# Reading a minibinder interface on XisI

A tyrosine on a helix of the target, the XisI protein from Saprospirales, marks this site, with two helices of the starting minibinder gathered around its ring. All structures and binding outcomes here came from calculation rather than experiment.

Target: MGKMSHHKIKTYEQAILDVLEAEKIIRPDSDVEDIVLADKEKRYYQLIRMGWETPSLFLHKIIFHFHIATDGKIWLLENNTDIPITEELLKKGIPQTDIVLGFHPTQYRQYTGYAVA

Starting binder: MRVPGLSPRDRERLRRVRSYARAFGHGELIFKMANLANDPSISPEEREKIARDLREFIRLFLDYVERQRERERRQ

Modelled complex:
């Protein structure tokens, strides 16, 4: 893996982390919090929502899940919202050809405008 | 949004789960495929292929949602 590829991955990593931090919802008087988790060695990044929403309801869900593959492409593997989160990556200059909507079956990815793989 | 060839029954089923479709990003894919299937600049043959793929994807999605609702009822 060349120096240019490593720099690209680090740039994409920072973009993902910035997007995840921006999507956190701050709830000062609630037990529910949004947490950004990252494994930078394996290149997995998540926004998690967790806590007691009511005295009888514990919430624990993955809101977004990203992975950067070894070829440098960004895989979106979970979007538990109605937010078009990959558009935030496009705004940061990441081309559509470097993003895969991985939660869609492969045969339908040709219609997304993003990369198939 | 018009989905060519989608049965009235499946159209109503899809309407009922619209929020679930949005929550998993499936609504965006359905919307984009429907736009292509209705795009007059695309050949009729290709529009029909896209429409078939779209109907197949909607069926898979509706089947998935029904299985999730069955699991919830068993609890």
């Amino acid at each position: 893996m060349g120096k240019m590829s490593h720099h690209k991955i680090k740039t994409y990593e920072q973009a993902i982390l910035d997007v995840l931090e921006a999507e956190k919802i701050i709830r000062p008087d609630s037990d529910v919090e949004d947490i950004v988790l990252a494994d930078k060695e394996k290149r997995y990044y998540q926004l998690i929502r967790m806590g007691w929403e009511t005295p009888s309801l514990f919430l624990h869900k993955i809101i977004f899940h990203f992975h950067i593959a070894t070829d440098g492409k960004i895989w979106l593997l979970e979007n538990n919202t109605d937010i078009p989160i990959t558009e935030e990556l496009l705004k940061k200059g990441i081309p559509q050809t470097d993003i895969v909507l991985g939660f869609h079956p492969t045969q339908y990815r040709q219609y997304t405008g993003y990369a198939v793989a | 949004m018009r989905v060519p060839g989608l049965s009235p029954r499946d159209r109503e089923r899809l309407r009922r789960v619209r929020s679930y479709a949005r929550a998993f990003g499936h609504g965006e894919l359905i919307f984009k495929m429907a736009n292509l299937a209705n795009d007059p600049s695309i050949s009729p043959e290709e529009r029909e292929k896209i429409a078939r793929d779209l109907r197949e994807f909607i069926r898979l999605f509706l089947d998935y949602v029904e299985r999730q609702r069955e699991r919830e009822r068993r609890q």

Residues numbered up to 75 below are the binder's, and higher numbers are the target's. Each trial was built on and compared with the baseline, the best design so far.

## The face around His104 and Tyr111

Trial 1 made His26→Phe, Leu29→Ile and Lys49→Arg. His26 had rested on His104, Leu29 on His104 and Tyr111, and Lys49 had hydrogen-bonded to Tyr111. The predicted binding call was no real change. In a shifted pose, Ile29 also reached Tyr108 and Thr112, but Phe26 only grazed His104 and Arg49 let go, so gains and losses may have cancelled.

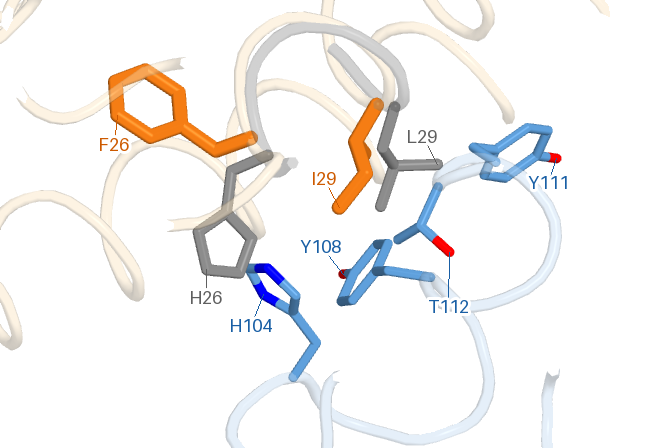
Leu29→Ile and His26→Phe near His104, Tyr108 and Tyr111, with the old binder overlaid on the new pose, old side chains gray, new ones orange and target residues blue. Throughout, dashed lines are the polar contacts of just the one model drawn; some don't hold up in repeat predictions, and the text doesn't count them.

Trial 2 combined Ser7→Pro, Gly25→Asp and Phe57→Tyr. Ser7 had no lasting contact, Gly25 skimmed Asn79 and its surroundings, and Phe57 lay against Tyr108. The modelled complex appeared more stable and became the baseline. Asp25 hydrogen-bonded to Asn79 and touched Phe103, while Tyr57 kept Tyr108 and hydrogen-bonded to His104. Either new bond could have helped.

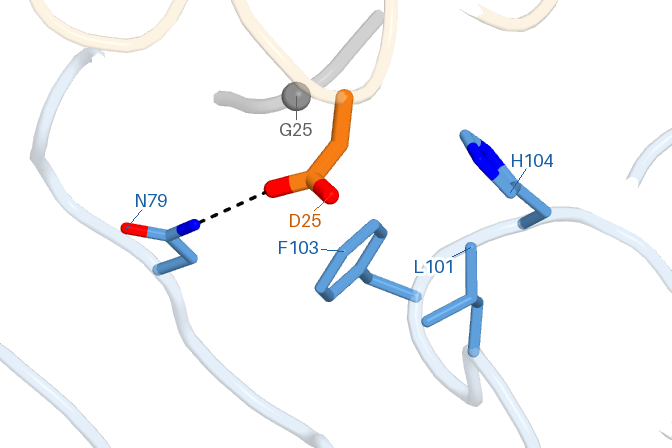
Gly25→Asp beside Asn79, Phe103 and His104.

Trial 3 tried Leu29→Lys, Lys49→Arg and Ile50→Val, all at residues touching Tyr111. If tested, it was expected to finish far behind the baseline. No reliable pose emerged. Putting a charge among aromatic rings at position 29 was a plausible cause.

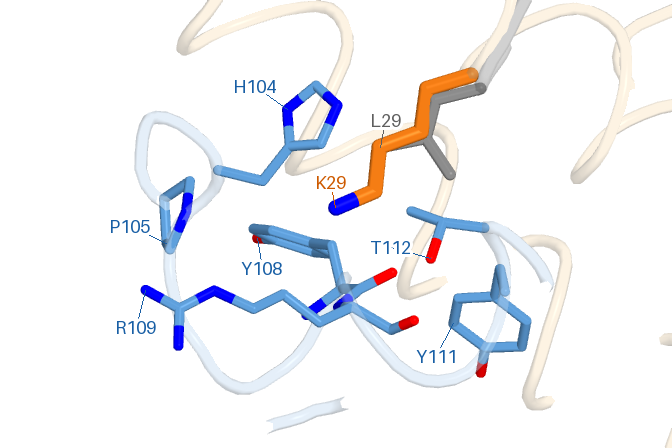
Leu29→Lys overlaid on the earlier pose, near His104, Tyr108 and Tyr111.

Trial 4 introduced Asp25→Asn, His26→Trp and Leu29→Glu. Asp25 had bonded to Asn79, His26 had brushed His104, and Leu29 had sat against His104, Tyr111 and Thr112. The computed call was a large loss, with no dependable placement. The opposite charge may have suited position 29 no better, though it was not isolated.

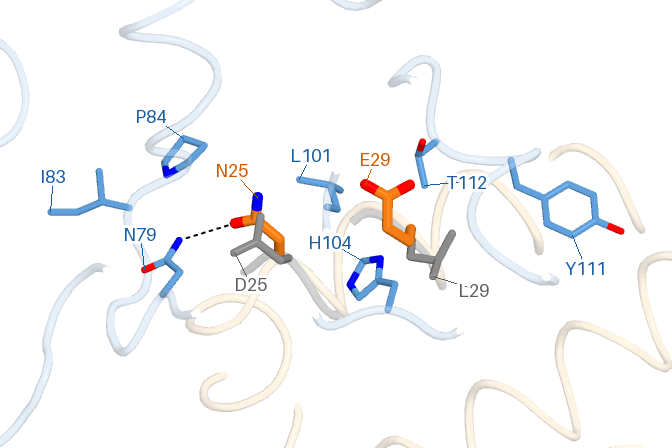
Asp25→Asn and Leu29→Glu with Asn79, His104 and Tyr111.

Trial 5 made Ala21→Lys, Lys32→Val and Tyr57→Thr. Ala21 had grazed Asn80, Lys32 had bonded to the Thr112 backbone, and Tyr57 had bridged His104 and Tyr108. The predicted complex appeared far less stable, and its pose was uncertain. Valine has no side-chain donor, and threonine was probably too short to span that gap.

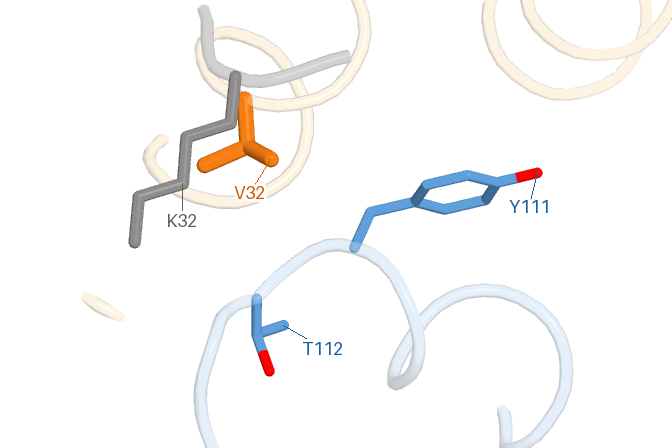
Lys32→Val overlaid on the earlier pose, beside Tyr111 and Thr112.

## The Asp82 loop and the neighboring rings

Trial 6 paired Gly27→Lys with Ser41→Lys, neither position having held the target. The variant was expected to come out ahead and became the baseline. Lys27 formed a salt bridge with Asp82, while Lys41 stayed free. Added positive charge may have suited this acidic stretch of the target.

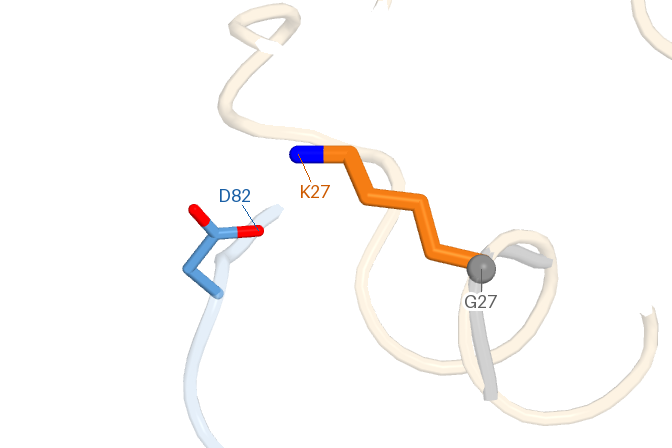
Gly27→Lys next to Asp82.

Trial 7 tried Arg22→Asn, Lys32→Leu and Lys49→Asn. Arg22 had leaned on Asn80, and the lysines had bonded to Thr112 and Tyr111, respectively. The binding prediction was a large loss, without a trustworthy pose. Losing long, positively charged donors together may have been too costly.

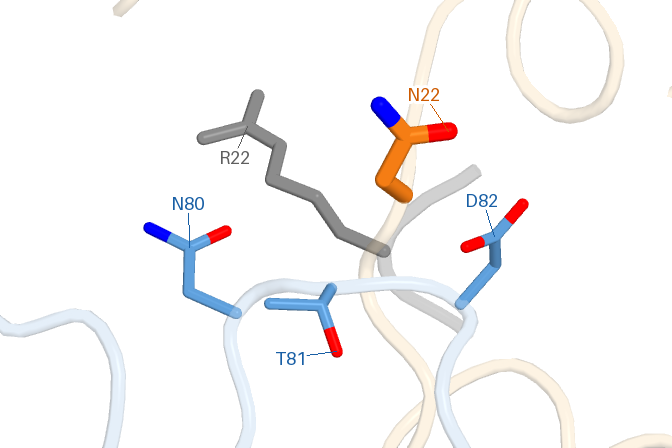
Arg22→Asn near Asn80, Thr81 and Asp82.

Trial 8 combined Leu29→Phe and Tyr57→Arg, both at residues contacting His104. The modelled complex appeared much less stable and could not be placed reliably. Phenylalanine may have fitted poorly, or arginine may have failed to replace the ring against Tyr108.

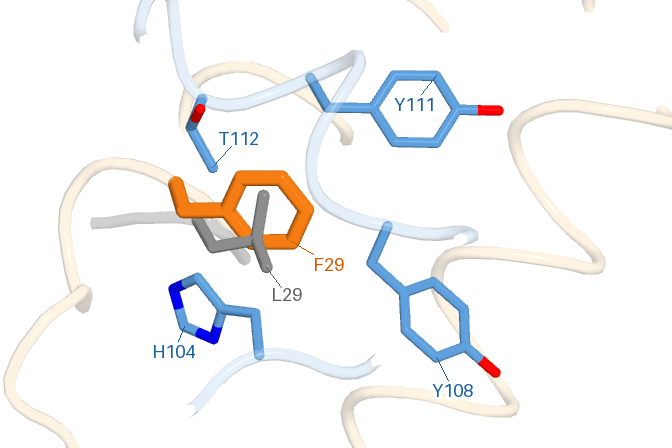
Leu29→Phe overlaid on the earlier pose, among His104, Tyr108 and Tyr111.

Trial 9 made Asp10→Leu, His26→Tyr and Val65→Ala. Only His26 had touched the target, at His104. The prediction put it about level with the baseline, which stayed. Tyr26 lay against Phe103 and His104, Arg22 engaged Glu78 and the Asn79 backbone, and Leu29 reached Tyr108. Loss of the Lys27 salt bridge may have offset these gains.

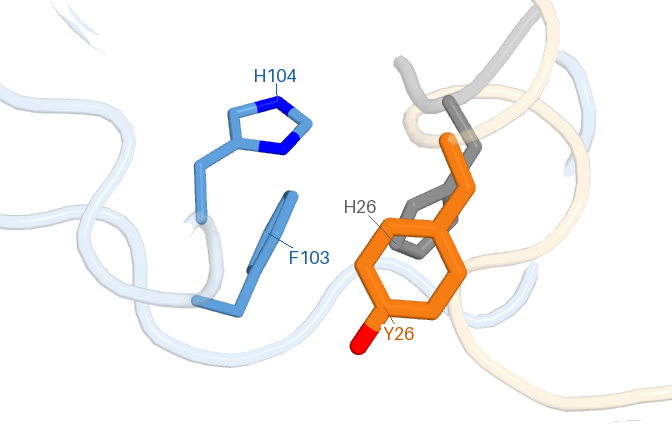
His26→Tyr beside Phe103 and His104.

Trial 10 repeated Asp10→Leu and His26→Tyr, now with Ser19→Gly, at a loop position without steady contact. The computed call was a large gain, and this became the baseline. Contacts changed much as in trial 9, except that Tyr26 only skimmed the rings, so they did not explain the difference. Glycine may have let the loop carrying Arg22 settle, or Val65→Ala may have masked a benefit earlier.

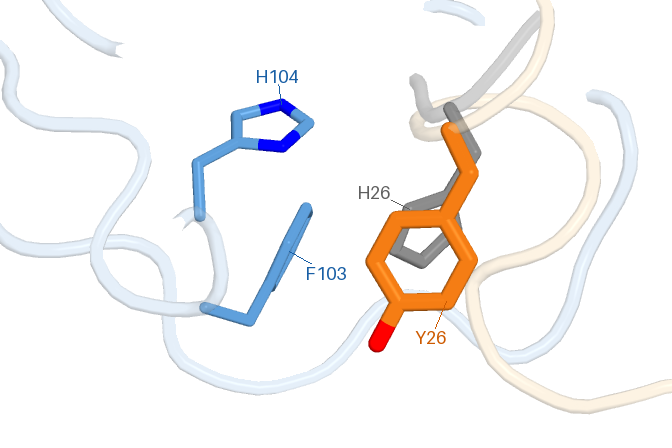
His26→Tyr with Phe103 and His104.

## The strand edge at Glu78 and Asn79

Trial 11 introduced Arg18→Phe, Arg22→Phe and Tyr57→Glu. Arg18 had grazed Asp82, Arg22 had held Glu78, Asn79 and Phe103, and Tyr57 had touched His104, Pro105 and Tyr108. The predicted complex appeared less stable. The pose shifted, Phe18 made no lasting contact, Phe22 moved to Thr81 and Asp82, and Glu57 kept only Tyr108. New backbone bonds apparently could not repay the lost salt bridge and His104 bond.

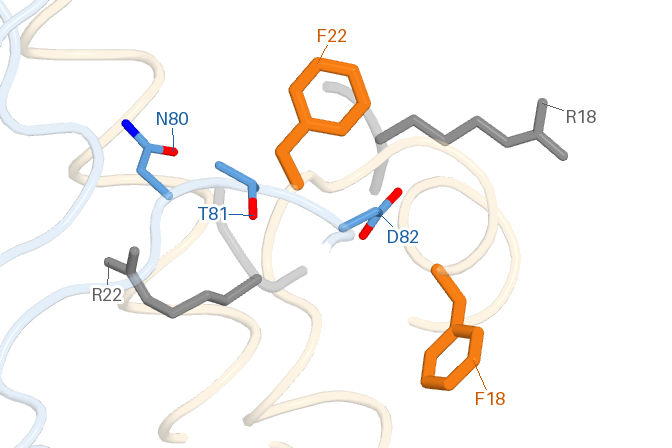
Arg22→Phe and Arg18→Phe near Asn80, Thr81 and Asp82, with the old binder overlaid on the new pose.

Trial 12 made Arg22→Lys, Phe24→Val and Asp25→Tyr. Arg22 had paired with Glu78, Phe24 had covered Asp82, Ile83 and Pro84, and Asp25 had bonded to Asn79. If tested, it was expected to fall far behind. Lys22 preserved the salt bridge, and Tyr25 reached widely, bonding to Ile85 and Thr86. However, the Asp25 bond vanished and Val24 kept only Asp82, suggesting that broader contact could not replace the original fit.

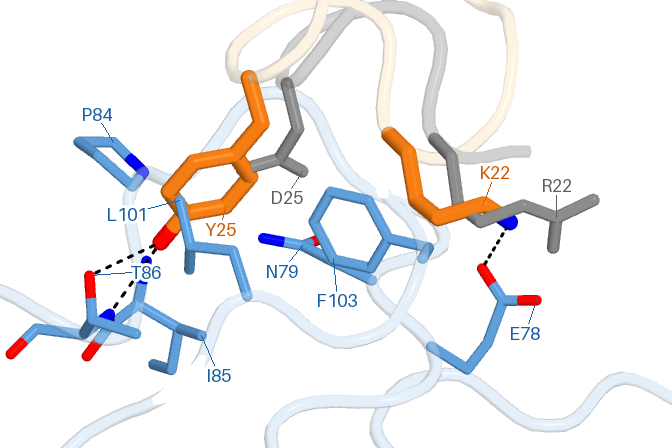
Asp25→Tyr and Arg22→Lys among Glu78, Asn79, Thr86 and Phe103.

Trial 13 tried Phe24→Glu, Lys49→Leu and Tyr57→Leu, at residues contacting the Asp82 loop, Tyr111 and His104, respectively. The predicted call was a large loss, with no credible pose. Glutamate may have repelled Asp82, and neither leucine could supply a side-chain hydrogen bond.

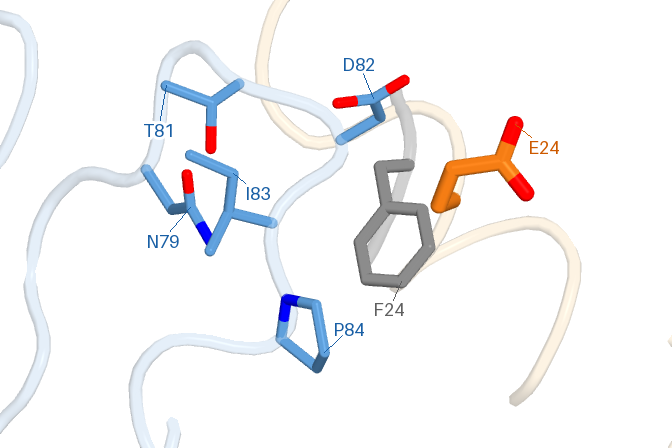
Phe24→Glu near Asp82, Ile83 and Pro84.

## Packing against Tyr108 and Tyr111

Trial 14 paired Arg18→Leu with Ile50→Met. Arg18 had brushed Asp82, and Ile50 had rested on Tyr111. The modelled complex appeared far less stable. Met50 still touched Tyr111 and Leu18 was free, but Arg22 left Glu78 and Asn79 for Thr81. That loop rearrangement may have carried the cost.

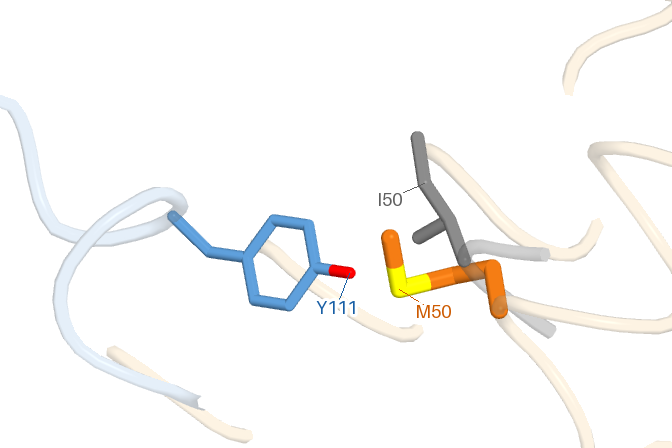
Ile50→Met beside Tyr111.

Trial 15 combined Phe24→Leu, Leu36→Tyr and Asp53→Asn. Phe24 had covered the Asp82 loop, Leu36 had touched Tyr111, and Asp53 had bonded to Tyr111 while contacting Tyr108. It was predicted to finish far behind. Leu24 and Tyr36 kept their partners, but Asn53 retained only Tyr108, and Lys49 also lost its bond. Disrupted hydrogen bonding to Tyr111 was a likely cause.

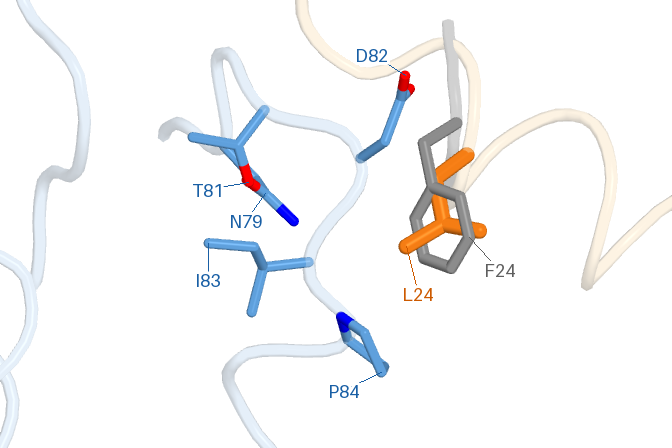
Phe24→Leu with Asp82, Ile83 and Pro84.

Trial 16 made Leu29→Phe, Leu36→Met and Tyr57→Phe. Both leucines had touched Tyr111, and Tyr57 had bonded to His104. The computed call was a large loss. Phe29 and Met36 kept the same neighbors, but Phe57 lost His104 and Leu60 left Tyr108. The missing hydroxyl was a reasonable suspect.

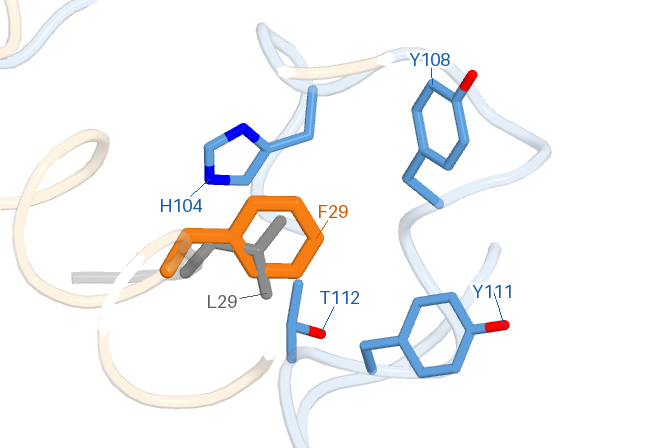
Leu29→Phe among His104, Tyr108, Tyr111 and Thr112.

Trial 17 paired Leu29→Ile with Tyr57→Phe, both at residues spanning His104 and Tyr108. The predicted complex appeared far less stable. Ile29 lost both target tyrosines, and Phe57 touched His104 without bonding. Since Ile29 had been tolerated in trial 1, albeit in another setting, suspicion again fell on the hydroxyl.

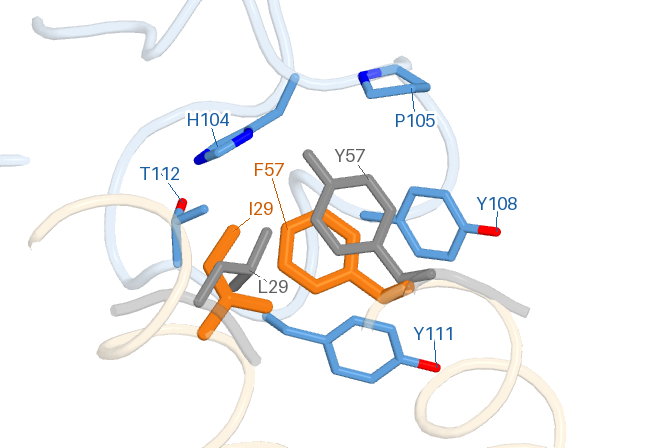
Leu29→Ile and Tyr57→Phe near His104, Tyr108 and Tyr111.

## The whole interface

The best design came from trial 10 and carried the substitutions of trials 2, 6 and 10. It was predicted to bind far better than the start, with a confidently modelled interface.

Final binder: MRVPGLPPRLRERLRRVRGYARAFDYKELIFKMANLANDPKISPEEREKIARDLREYIRLFLDYVERQRERERRQ

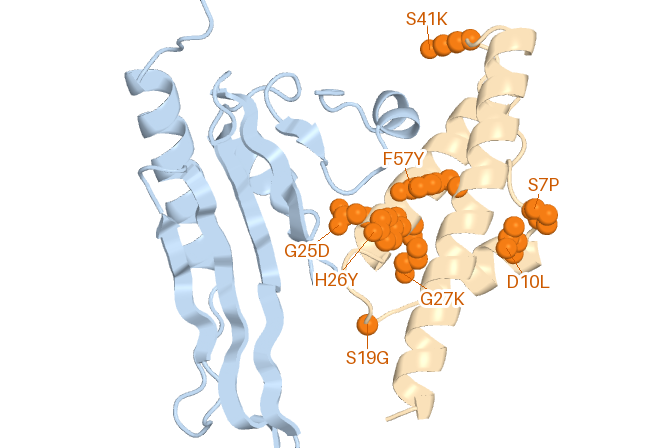
The final complex, with the target pale blue, the binder pale orange and side chains differing from the start as orange spheres.

Substitutions always came in groups, so single-position preferences remained inferences. Around the target's Tyr111, the predictions favored nonpolar packing from Leu29, Met33, Leu36 and Ile50, edged by hydrogen bonds from Lys49 and Asp53, with Lys32 reaching the Thr112 backbone. At position 57 they favored tyrosine, whose ring met Tyr108 alongside Leu60 and whose hydroxyl could bond to His104.

Across the site, they favored a positive side chain at 22 for Glu78, a small acceptor at 25 for Asn79, and a large nonpolar group at 24 over Ile83 and Pro84, in a design with Gly19 in the preceding loop. They disfavored variants that placed charge at 29, put acid at 24, replaced Tyr57, stripped the hydrogen bonds around Tyr111 and Thr112, or pulled Arg22 off the strand edge.